Designing a minibinder against an ester cyclase

A tryptophan stands out on the strands of this ester cyclase from Pseudomonadota, offering a broad ring and a hydrogen bond donor amid nonpolar and charged neighbours.

Target sequence: MPTLQDVYLACLDCLNRQAFDELGTFVDDTVEHNGRPFGLSGYRDMLVNDFADIPDLRFEADILVSDANRIAARLSFDCTPKAAFMGLPVNGRKVQFCEHVFYEFGHNKIRRVWSVIDKAAIEHPLG

Starting binder: MPEYVDLAGISSLSSEQRKYLREFFEEMKESFKEQFEEEAKKSEESRKALEAFEKVADEFLELLS

All structures and binding effects described here are computed, and none has been measured at the bench.

That tryptophan is the target's Trp114. The binder's second and third helices cover it and the nearby Phe102, while a short binder strand pairs with target residues Asp62 to Ser66.

The first step, Phe36Leu, sharply decreases predicted affinity. The second-helix phenylalanine rests against the target's Asn34, whereas leucine meets the target's Val65 in a shifted pose. The ring may help seat the binder, and it stays.

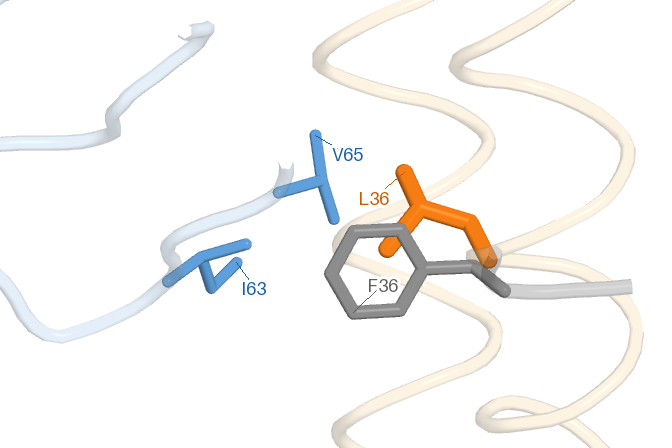
Phe36Leu, with the old binder laid onto the new pose, the old side chain gray, the new one orange and target Ile63 and Val65 blue. Throughout, dashed lines are the polar contacts of just the one model drawn; a bond that most other predictions lack is treated as absent in the text.

With Leu7Arg and Phe24Ile together, the design is expected to be a much weaker binder. Originally, first-helix Leu7 touches the target's Val65, and second-helix Phe24 spreads over its Ile63, Val65, Ala72, Ala73 and Arg74. The edited binder cannot be placed reliably, and neither edit can be blamed alone. Both are dropped.

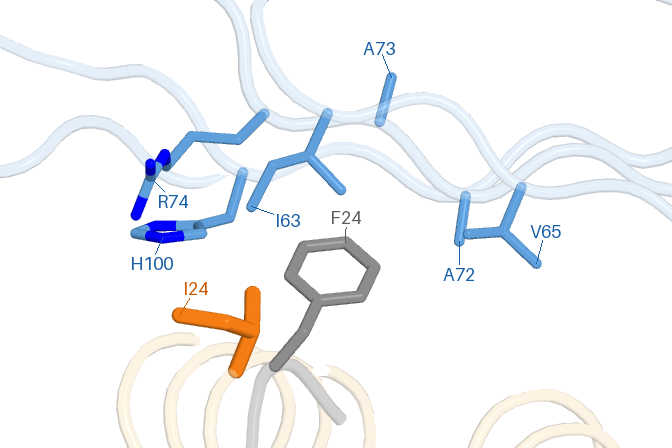
Phe24Ile beside target Ile63, Val65, Ala72 and Arg74.

Ala49Asp, in the third helix, increases predicted affinity. Alanine offers only a backbone hydrogen bond to the target's Trp114. Aspartate keeps it, adds hydrogen bonds to the target's Trp114 and Gly35 backbone, and forms a salt bridge with its Arg112. A short acid seems to suit this polar rim, and the edit is carried forward.

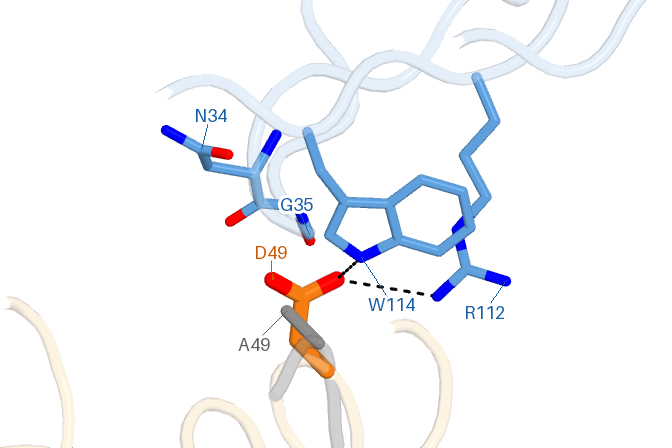
Ala49Asp with target Gly35, Arg112 and Trp114.

Val56Phe follows, and predicted affinity increases again. Valine, also in the third helix, contacts the target's Arg70 and Phe102; phenylalanine reaches Trp114 as well. The ring probably fills the space over these aromatic residues more fully, and it joins the best design so far.

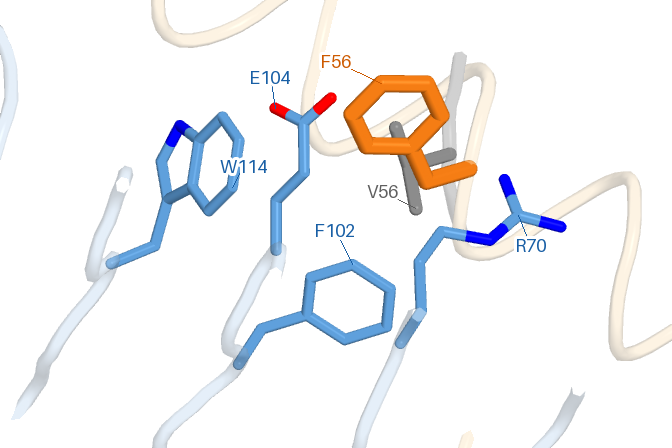
Val56Phe with target Arg70, Phe102 and Trp114.

Leu21Trp is expected to make a much weaker binder. The second-helix side chain extends its reach from the target's Val65 to Ile63, but the binder's Tyr4, Ala8 and Phe24 lose touch with target Ala61, Asp67 and Arg74, respectively. The bulk may disturb the surrounding fit, so leucine remains.

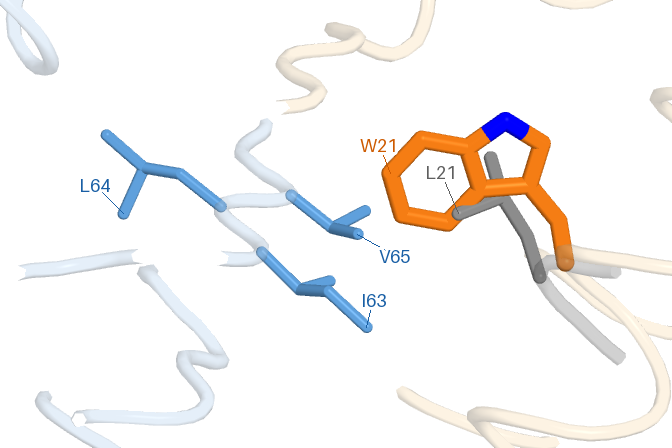
Leu21Trp near target Ile63, Leu64 and Val65.

On the binder's strand, Glu3Lys leaves predicted affinity about the same. Backbone pairing with the target's Leu64 survives, while that with Asp62 gives way to simple contact. Lysine gains a hydrogen bond to the target's Ala61 backbone as the binder's Tyr4 loses its own. This seemingly even trade is not adopted.

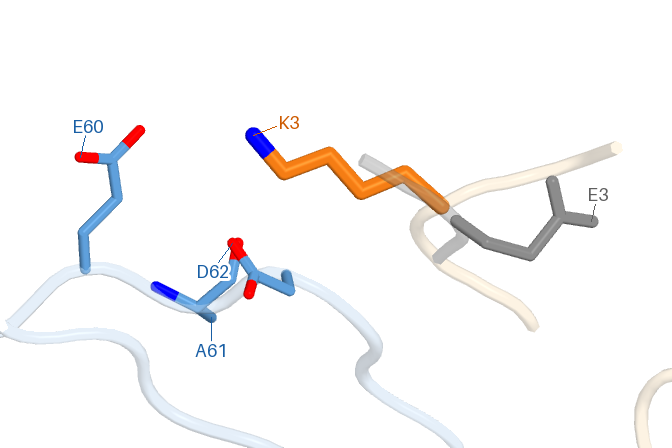
Glu3Lys beside target Glu60, Ala61 and Asp62.

Next door, Tyr4Trp brings a large decrease in predicted affinity. Both rings lie against the target's Leu9 and Leu64, but only tyrosine touches Ala61 and hydrogen bonds to its backbone. That link may matter, since in the previous step lysine supplies a replacement and here nothing does. Tyrosine is retained.

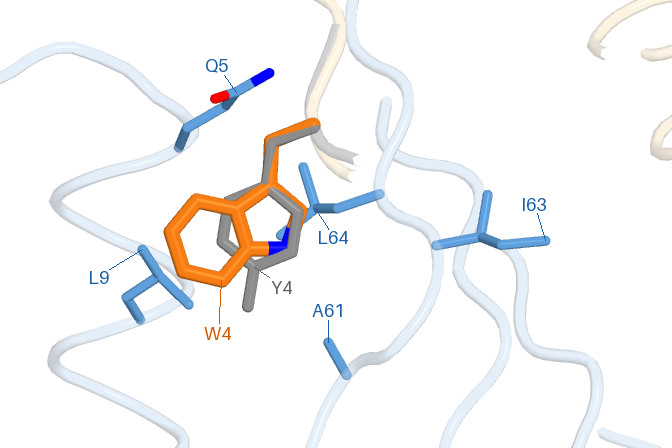
Tyr4Trp with target Leu9, Ala61 and Leu64.

Pairing Ser31Glu with Asp49Gln makes little difference to predicted affinity. In the second helix, glutamate preserves serine's hydrogen bond to the target's His100 and also leans against it. Glutamine gives up aspartate's side-chain hydrogen bonds and its salt bridge to the target's Arg112. A gain may offset a loss, but the effects cannot be separated, and neither edit is kept.

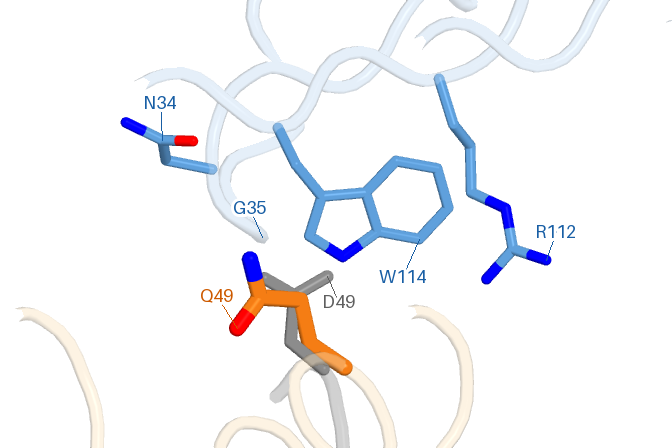
Asp49Gln with target Gly35, Arg112 and Trp114.

Asp49Glu decreases predicted affinity. Glutamate still engages the target's Arg112 and Trp114, but loses the hydrogen bond to Gly35 and approaches the target's Glu32. The longer acid probably meets repulsion there, and aspartate stays.

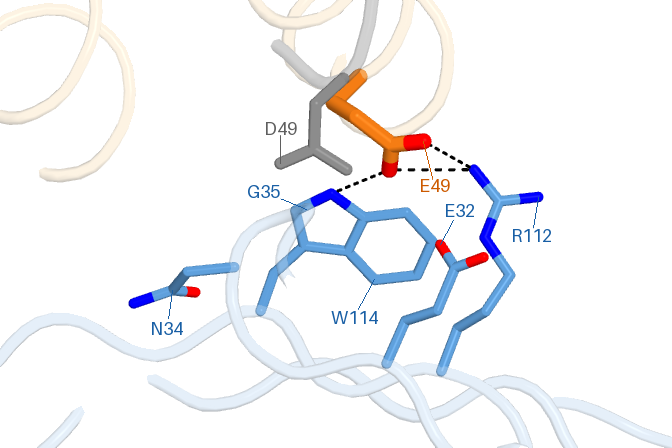
Asp49Glu with target Glu32, Gly35, Arg112 and Trp114.

The step combining Tyr20Arg and Glu59Gln is expected to give a stronger binder. Like tyrosine, the second-helix arginine touches the target's Ile63, though it sits near the positive Arg74. The third-helix glutamine forfeits a salt bridge with the target's Arg70. These local changes do not explain the gain. Elsewhere, binder Phe24 reaches target His100 and binder Phe32 reaches target Val101 and Phe102, while the first helix loses contacts, so a better-seated second helix is one possibility. Both edits enter the best design so far.

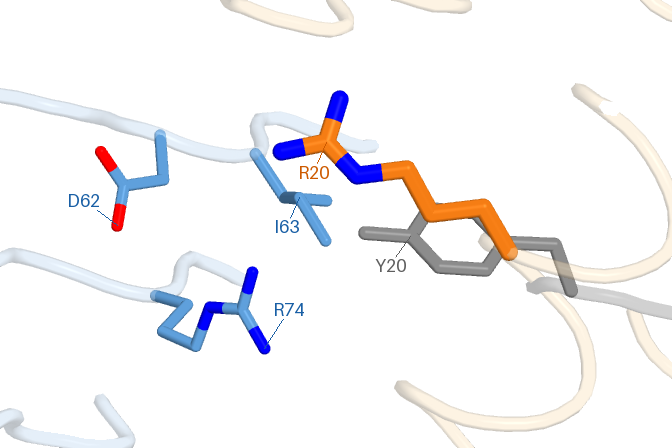
Tyr20Arg near target Asp62, Ile63 and Arg74.

After Phe32His, predicted affinity decreases steeply. This second-helix phenylalanine spans the target's His100, Val101, Phe102, Trp114 and Val116, of which histidine keeps only Trp114 and Val116. A smaller, more polar ring appears ill suited to this largely nonpolar patch, and the edit is discarded.

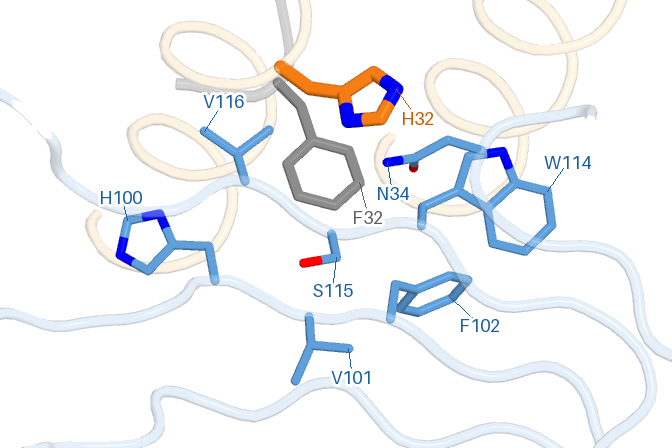
Phe32His with target His100, Phe102, Trp114 and Val116.

Phe25Leu with Glu27Thr, both in the second helix, is expected to yield a weaker binder. Leucine leaves the target's Val65 and only grazes Ala72, while binder position 27 has little contact before or after. The binder's Ser31 also loses its hydrogen bond to target His100. Losing the ring is a plausible cause, though not isolated, and neither edit is kept.

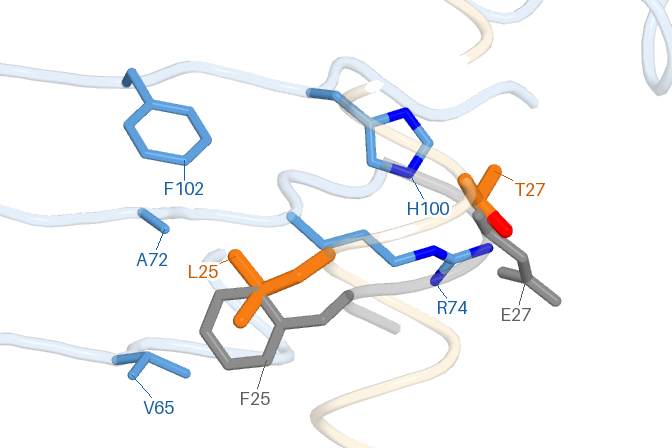
Phe25Leu and Glu27Thr with target Val65, Ala72, Arg74 and His100.

Asp49Glu, now tried on the updated design, again decreases predicted affinity. This time glutamate gains a hydrogen bond to the target's Trp114 but loses the salt bridge to Arg112. Closeness to the target's Glu32 is common to both attempts, which supports repulsion as the reason. Aspartate remains.

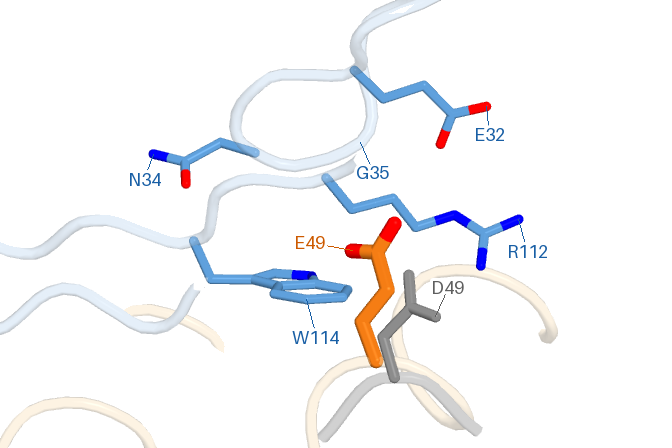
Asp49Glu beside target Glu32, Arg112 and Trp114.

With Gln35Arg, predicted affinity is essentially unchanged. Either side chain reaches from the second helix to the target's Val116, and the added charge finds no partner. The edit is not carried forward.

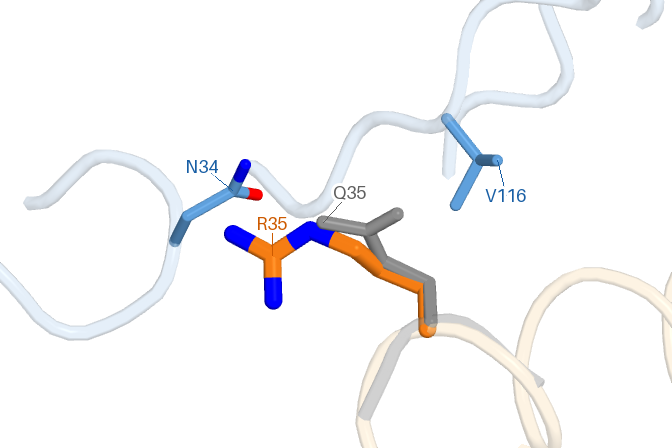
Gln35Arg near target Asn34 and Val116.

Combining Phe32His and Gln35Arg decreases predicted affinity. Arginine still touches the target's Val116, and histidine holds on to His100 this time but again loses Val101 and Phe102. The single edits point to histidine as the likely cause, and the pair is dropped.

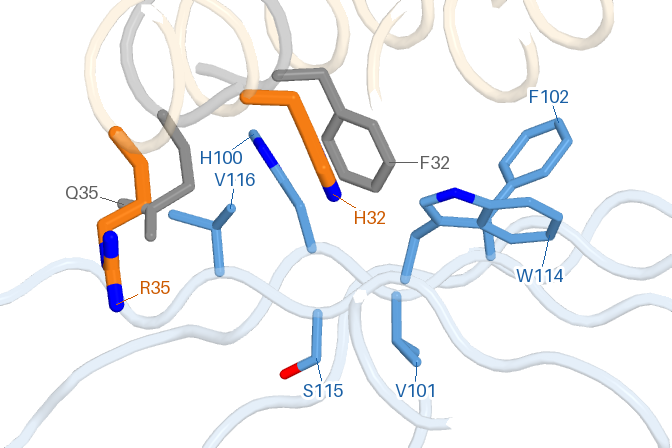
Phe32His and Gln35Arg with target His100, Phe102, Trp114 and Val116.

The Phe56Met variant is expected to be a weaker binder. Phenylalanine now nestles among the target's Asp67, Arg70, Ala72 and Phe102; methionine gains Trp114 but loses Asp67 and Ala72. Since valine also fares worse than phenylalanine, a broad, rigid ring seems the best fit, and it stays.

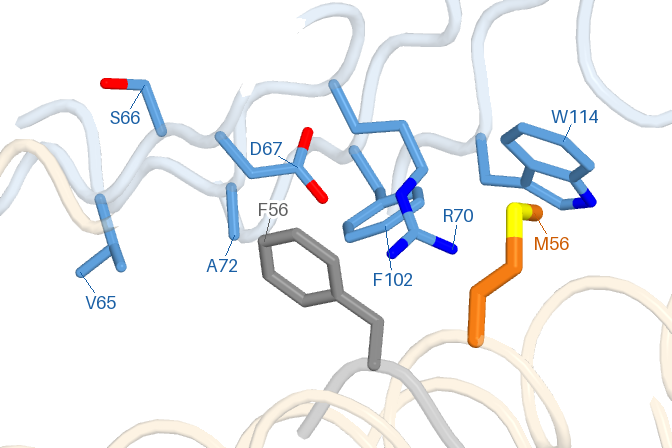
Phe56Met with target Asp67, Arg70, Ala72, Phe102 and Trp114.

The best design overall carries Tyr20Arg, Ala49Asp, Val56Phe and Glu59Gln. Its interface is modelled with confidence, and it is expected to be a much stronger binder than the starting design.

Final binder: MPEYVDLAGISSLSSEQRKRLREFFEEMKESFKEQFEEEAKKSEESRKDLEAFEKFADQFLELLS

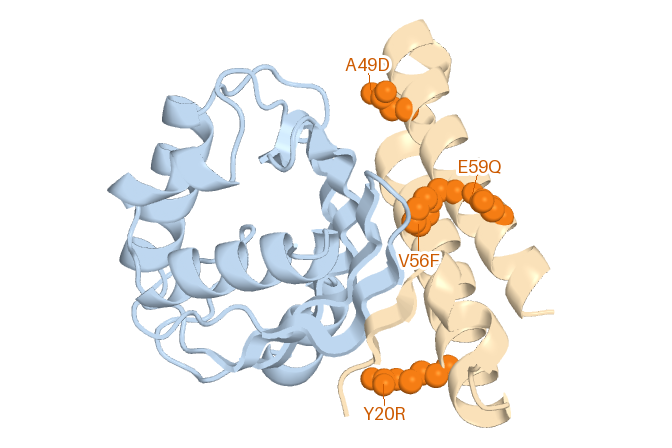
The final complex, with the target pale blue, the binder pale orange and side chains that differ from the start shown as orange spheres.

Against this target, the predictions favor phenylalanines laid across the strands. The evidence is clearest at binder positions 32, 36 and 56, around the target's Phe102 and Trp114, while support for positions 24 and 25 comes from paired edits. They also favor a binder strand paired with the target's backbone, with tyrosine at position 4, and a short acid at position 49 that reaches the target's Arg112 while staying clear of its Glu32. Binder positions 3 and 35 tolerate a positive charge, and Arg20 and Gln59 are supported only as a pair. The changes to avoid are smaller or more polar replacements for the central rings, tryptophan at binder position 4 or 21, and a longer acid at position 49.